Engineer: This site asks a binder to cover exposed hydrophobic side chains on a helix while accommodating the glutamates right beside them. The target is a gammaproteobacterial bacterioferritin-associated ferredoxin, and the binder is a nanobody.

Target: MYVCICNGVTDRDIHRALENGDRNFRQVSKSLGVASQCGSCESLAREIIEEYKLQASPQTPFYAAI

Starting nanobody: QVQLVESGGGSVQAGGSLRLSCAASGNTSGVRLRGWFRQGPGKEREGVASILSILGTTYYTDSVKGRFTISQDNAKNTIYLQMNSLKPEDTAMYFCAGVDLYNDYDDDDDRIIYWGRGTQVTVSS

Co-folded model of the target and the binder:
Amino acid sequence: MYVCICNGVTDRDIHRALENGDRNFRQVSKSLGVASQCGSCESLAREIIEEYKLQASPQTPFYAAI
Amino acid sequence: QVQLVESGGGSVQAGGSLRLSCAASGNTSGVRLRGWFRQGPGKEREGVASILSILGTTYYTDSVKGRFTISQDNAKNTIYLQMNSLKPEDTAMYFCAGVDLYNDYDDDDDRIIYWGRGTQVTVSS
Repeated sequence: MYVCICNGVTDRDIHRALENGDRNFRQVSKSLGVASQCGSCESLAREIIEEYKLQASPQTPFYAAI
Repeated sequence: QVQLVESGGGSVQAGGSLRLSCAASGNTSGVRLRGWFRQGPGKEREGVASILSILGTTYYTDSVKGRFTISQDNAKNTIYLQMNSLKPEDTAMYFCAGVDLYNDYDDDDDRIIYWGRGTQVTVSS
């Protein structure tokens, strides 16, 4: 699925960046060039990252929690 | 500026059901409702259920899986928690939580989170 049409970024690209050591949106965005000029592009990318983290570590299901 | 308002709490016997609602009001353009947390007497606040508003993915803490259901109505900027088969250990103050969507945060540790005032849920045996 394309997450950012402007830069040709897919959800698989984001998953690959996370597998390779990126831990957050800032790092993934820098690695892949996810532009913030498309507001929904950033929002979707952030949710894909959060979903990946929650699925990879089911014992910690609330990364955004305090 | 932004106000999260929980409702639907109350007292119920064990085995009963309650449905919580949380609505965001004020300047909500940069707010995404994320989920529900609870704090029981003498305990730390814990996550209960969360939802990703765009993807629709839901997550539950183990103690409530199969009993609680989180849902959303994005047109009303509202999330819900349906609580079935309630147990005395579910007694807690329940809080709605949201995040600032457009804040340029340094990830992980400095995210701005909006909290409601909480609604009390009490389950008696």

How do they meet?

Analyst: Every structure and outcome here is computed, not measured. Numbering is sequential along each chain, with no antibody scheme. In the binder's CDR2, Leu52, Ile54 and Leu55 together cover target Leu44, Glu47, Ile48 and Glu51, while the loop's backbone hydrogen-bonds to Glu47. Binder Arg34 pairs with target Glu50, and binder Asp106 with target Arg26. The framework rests against the target's tail, Phe62 to Ile66. Each trial edits the template, meaning the best binder so far.

Engineer: What do Thr57Ser, Tyr102Ser and Ile113Val do?

Analyst: Predicted affinity stays about level, so the template stands. Serine keeps the hydrogen bond to target Glu51 but loses threonine's packing, suggesting the methyl group adds little. The other two positions have little or no target contact to lose.

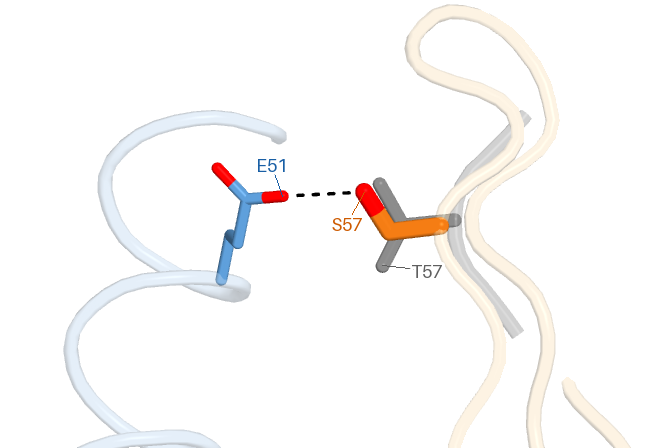
Thr57Ser beside target Glu51, with the old side chain gray, the new one orange and target residues blue. In every panel, a dashed line is a polar contact in that particular model; only those that persist from model to model count as bonds in the text.

Engineer: And Leu55Arg with Leu101Glu?

Analyst: The modelled interaction gets weaker, and both are dropped. Binder Leu55 lies against target Leu44, Glu47, Ile48 and Glu51, whereas Leu101 only grazes target Ser43. The variant cannot be placed reliably, but a charge may suit that partly hydrophobic patch poorly.

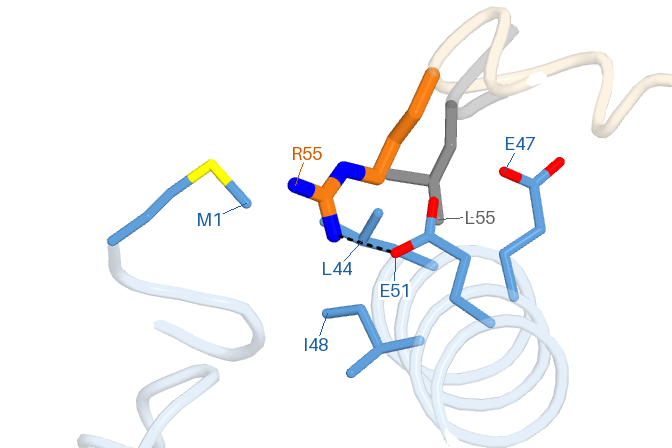
Leu55Arg with target Met1, Leu44, Glu47, Ile48 and Glu51.

Engineer: How about Asp104Pro, Asp108Tyr and Ile113Asp?

Analyst: Predicted binding is essentially unchanged, and none is kept. These CDR3 residues only skim the target, and their replacements find no lasting contact. Binder Thr61 also leaves target Phe62, without evident cost.

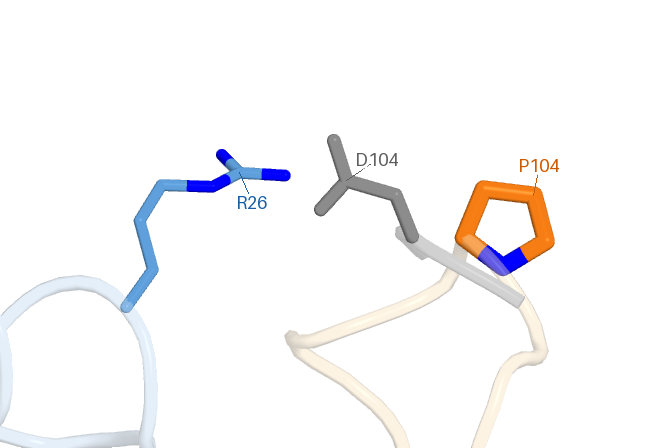
Asp104Pro with target Arg26.

Engineer: What of Asp104Phe, Tyr105Asp and Ile113Met?

Analyst: The prediction hardly moves, leaving the template in place. Binder Tyr105 brushes target Arg26 and Arg46, so an aspartate could in principle pair with them, but none of the new side chains engages steadily.

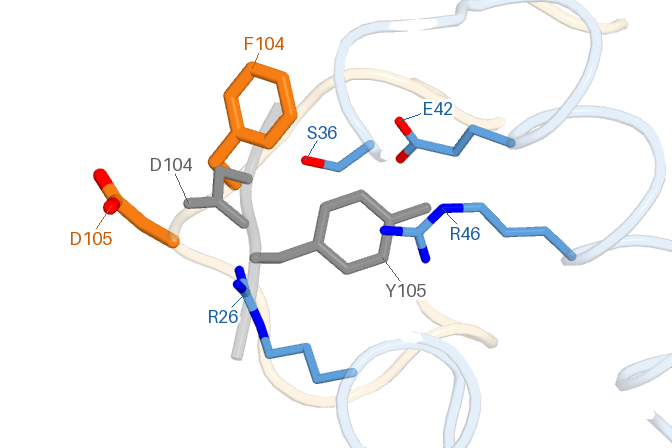
Asp104Phe and Tyr105Asp with target Arg26, Ser36, Glu42 and Arg46.

Engineer: Suppose Tyr105Asp comes with Asp108Pro and Arg111Tyr?

Analyst: Modelled affinity is much the same, so nothing carries forward. Binder position 111 trades packing against target Ala64 for Tyr63, perhaps an even exchange. The other edits remove only glancing contacts.

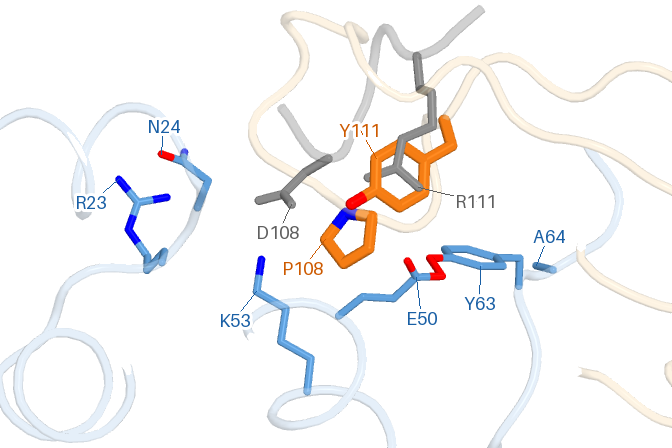
Arg111Tyr and Asp108Pro with target residues including Arg23, Tyr63 and Ala64.

Engineer: What happens with Ser50Asp, Ile54Trp and Tyr59Lys?

Analyst: This set is predicted to weaken binding and is discarded. In the template, Ser50 touches target Phe62, Ile54 covers target Ser43, Leu44 and Glu47, and Tyr59 meets target Leu54. The variant has no dependable pose. Tryptophan's bulk or the new charges beside hydrophobic residues could be responsible.

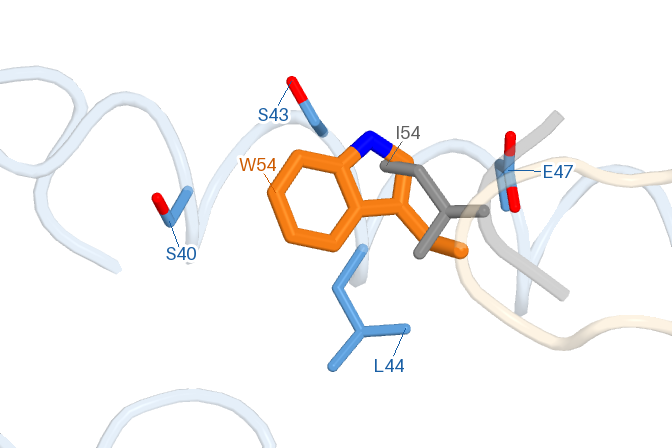
Ile54Trp with target Ser40, Ser43, Leu44 and Glu47.

Engineer: And Ser50Asn with Asp104Glu?

Analyst: Expected affinity holds steady, and so does the template. Asparagine still meets target Phe62, although the pose shifts and binder Thr61 loses that ring. Binder Glu104 finds no steady partner despite its longer reach.

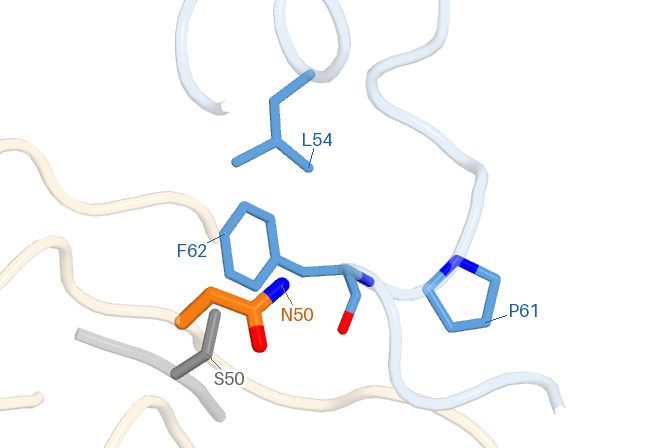
Ser50Asn with target Leu54, Pro61 and Phe62.

Engineer: What about Arg34Glu, Asp106Thr and Asp107Thr?

Analyst: There is no clear change in predicted binding, and the edits are left behind. The original salt bridges to target Glu50 and Arg26 disappear, and binder Glu34 sits near the like-charged Glu50. However, it hydrogen-bonds to the backbone of target Tyr63 and Ala64, while binder Arg32 takes over the Glu50 bridge. These gains may offset the losses.

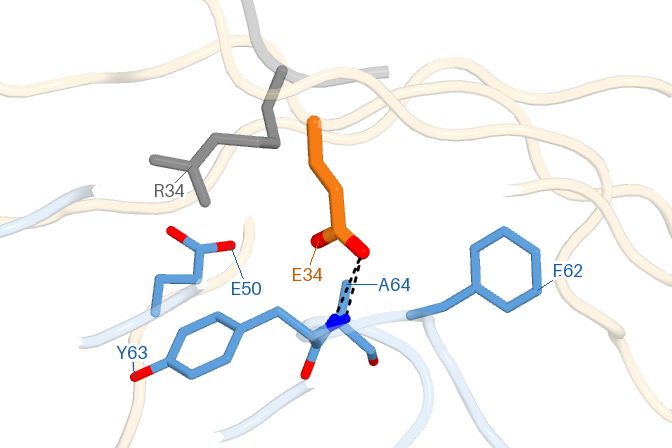
Arg34Glu with target Glu50, Phe62, Tyr63 and Ala64.

Engineer: How do Leu55Phe and Arg111Ile fare?

Analyst: Predicted affinity decreases, so the template stays. The edits replace the leucine over target Leu44 and Ile48 and the arginine against target Ala64. The new arrangement is uncertain, but a rigid ring may fit the helix less well than leucine.

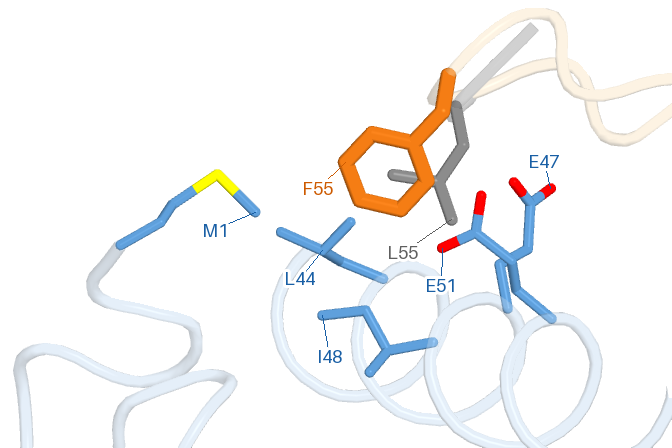
Leu55Phe laid onto the template's pose, with target Met1, Leu44, Glu47, Ile48 and Glu51.

Engineer: And Leu52Ile with Leu55Ile?

Analyst: The modelled interaction weakens, and neither is retained. Both leucines lie against target Glu47 and Glu51, and the variant settles into no trustworthy pose. Isoleucine is similarly hydrophobic but branches nearer the backbone, so shape probably matters at one or both positions.

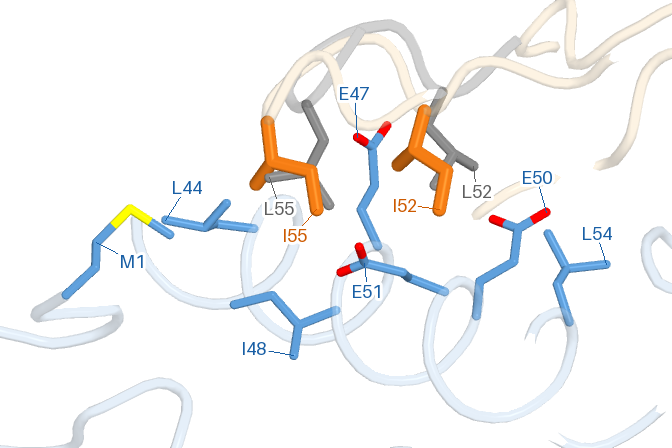
Leu55Ile and Leu52Ile with target residues including Leu44, Glu47, Ile48 and Glu51.

Engineer: What do Leu33Phe and Asp108Leu give?

Analyst: Predicted affinity increases, and this becomes the template. Binder position 33, previously without steady contact, now packs against target Glu50, Leu54 and Phe62. Position 108 goes from grazing target Arg23 to lying against target Lys53 and Leu54. The pose shifts, bringing binder Leu101 onto the helix and breaking binder Arg34's salt bridge and Ser53's side-chain hydrogen bond. Added hydrophobic burial plausibly outweighs those losses, though neither edit can be credited alone.

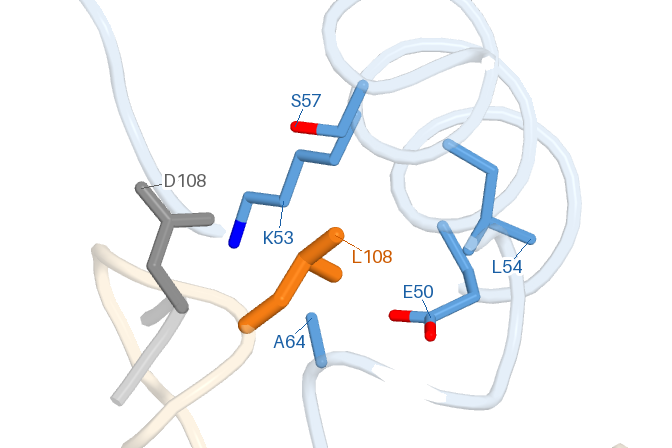
Asp108Leu, with the old binder laid onto the new pose, near target Glu50, Lys53 and Leu54.

Engineer: From there, what about Arg32Gln, Tyr102Ser and Ile113Val?

Analyst: Together they are predicted to strengthen binding, and all enter the template. Glutamine keeps arginine's packing against target Ser43 and Glu47, adding hydrogen bonds to the Ser43 backbone and to Glu47. Binder Ser102 gives up tyrosine's packing and its hydrogen bond to target Ser43, while Val113 only brushes the tail. Glutamine's bonds are a plausible explanation, but no variant isolates them.

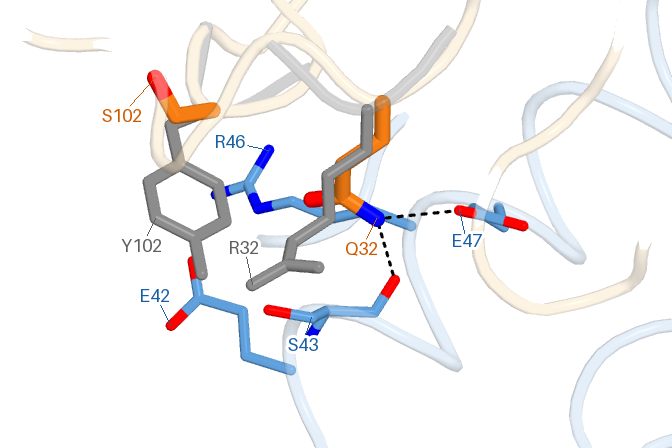
Arg32Gln and Tyr102Ser with target Glu42, Ser43, Arg46 and Glu47.

Engineer: How about Arg34Met, Thr57Arg and Asp109Ala?

Analyst: Computed affinity is about the same, so these are set aside. Binder Arg57 turns a hydrogen bond with target Glu51 into a salt bridge, but Leu55 loses packing against target Ile48 and Glu51, and position 109 releases target Tyr63. These changes may cancel. Position 34 has no steady contact either way.

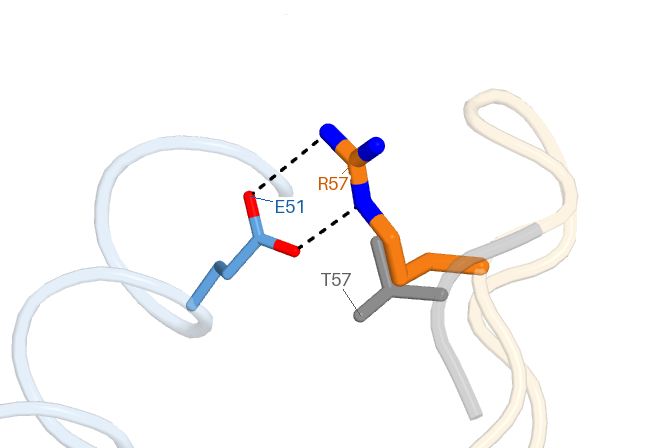
Thr57Arg with target Glu51.

Engineer: And Gln32Leu, Leu52Pro and Asp104Ala?

Analyst: The modelled interaction gets much weaker, and the set is rejected. In the current template, Asp104 bridges target Arg26 and Arg46 and hydrogen-bonds to the backbone of Phe25 and Arg26. Alanine's side chain can do none of that. Leucine likewise lacks Gln32's hydrogen-bonding amide, and proline may distort CDR2. Any of these could contribute, and there is no reliable pose to distinguish them.

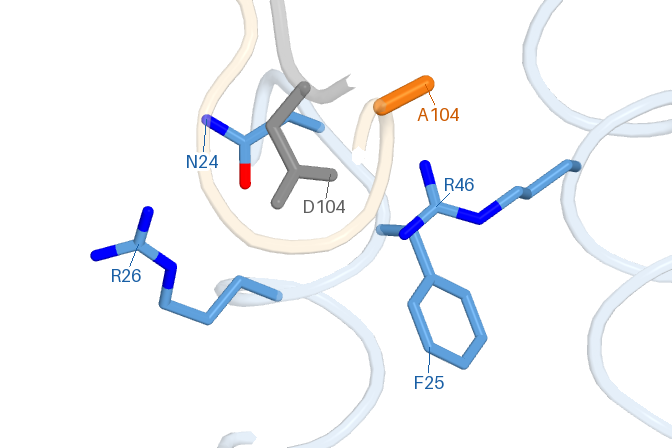
Asp104Ala laid onto the template's pose, with target Asn24, Phe25, Arg26 and Arg46.

Engineer: What of Asn103Tyr with Asp109Ala?

Analyst: Predicted binding barely differs, and the template is retained. Either residue at binder position 103 just grazes target Arg46. Alanine loses the hydrogen bond and packing with target Tyr63, again suggesting those contacts are dispensable.

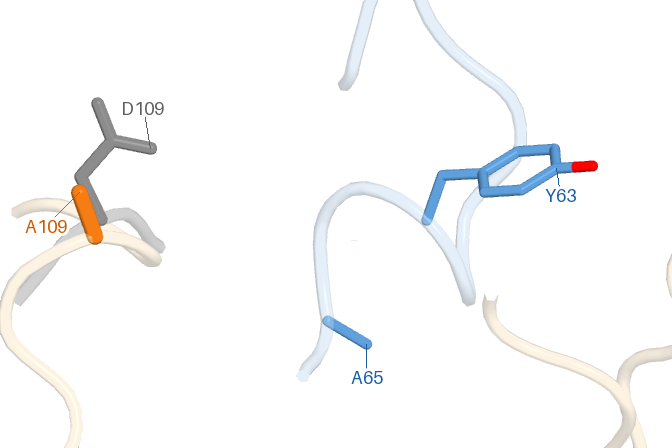
Asp109Ala with target Tyr63 and Ala65.

Engineer: What happens with Gly35Val, Ser50Gly and Thr57Arg?

Analyst: The modelled interaction gets stronger, and all three are kept. Valine reaches target Ile66, where glycine has no steady contact, and binder Arg57 again bridges to target Glu51. Position 50 remains marginal, while binder Phe37 and Tyr59 gain packing against target Tyr63 and Phe62, respectively. Since the earlier set containing Thr57Arg brings no gain, better coverage of the tail may make the difference.

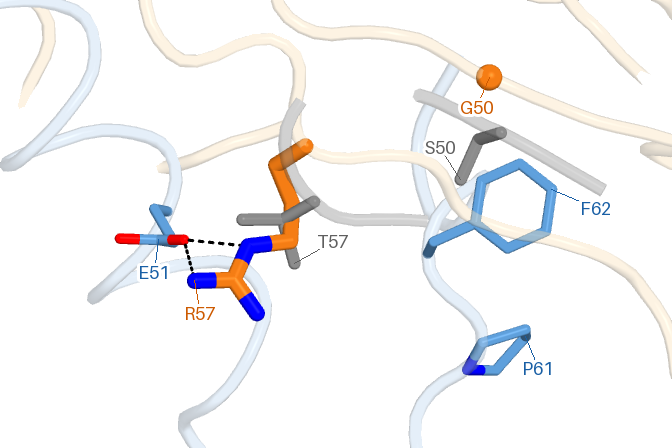
Thr57Arg and Ser50Gly with target Glu51, Pro61 and Phe62.

Engineer: Which design comes out best overall?

Analyst: The one carrying Arg32Gln, Leu33Phe, Gly35Val, Ser50Gly, Thr57Arg, Tyr102Ser, Asp108Leu and Ile113Val. It is predicted to bind far better than the start, with moderate confidence in its interface.

Final nanobody: QVQLVESGGGSVQAGGSLRLSCAASGNTSGVQFRVWFRQGPGKEREGVAGILSILGRTYYTDSVKGRFTISQDNAKNTIYLQMNSLKPEDTAMYFCAGVDLSNDYDDLDDRIVYWGRGTQVTVSS

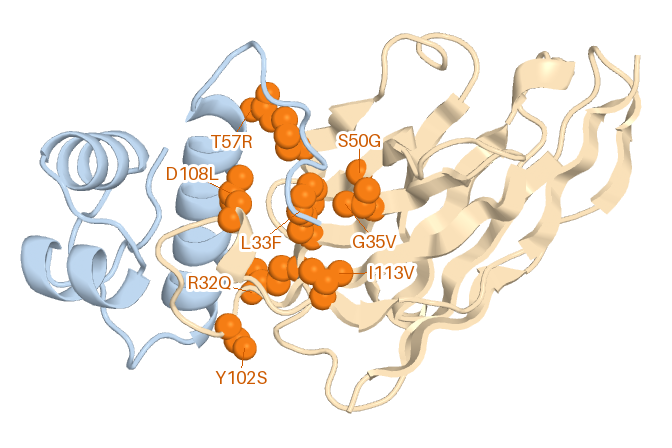
The whole final complex, with the target pale blue, the binder pale orange and side chains that differ from the start as orange spheres.

Engineer: So what does this target want from a binder?

Analyst: The predictions favor aliphatic side chains on the target's helix, supplied by binder Leu52, Ile54 and Leu55, with the CDR2 backbone and Gln32 hydrogen-bonding to target Glu47. They also favor broader hydrophobic coverage: binder Phe33 and Tyr59 on target Leu54, binder Leu108 along target Lys53, and binder Val35, Phe37 and Trp115 around target Ile66.

Complementary charges surround that packing. Binder Asp104 and Asp106 meet the target's arginines, while binder Arg57 and Arg111 meet its glutamates. Their value appears to depend on the pose, since Asp104 is replaceable at first but extensively bonded later.

The changes to avoid, all inferred from combined edits, are charge, rings or altered branching at binder position 55, extra bulk at 54, proline or isoleucine at 52, and removal of the polar groups at 32 and 104 once they engage the target.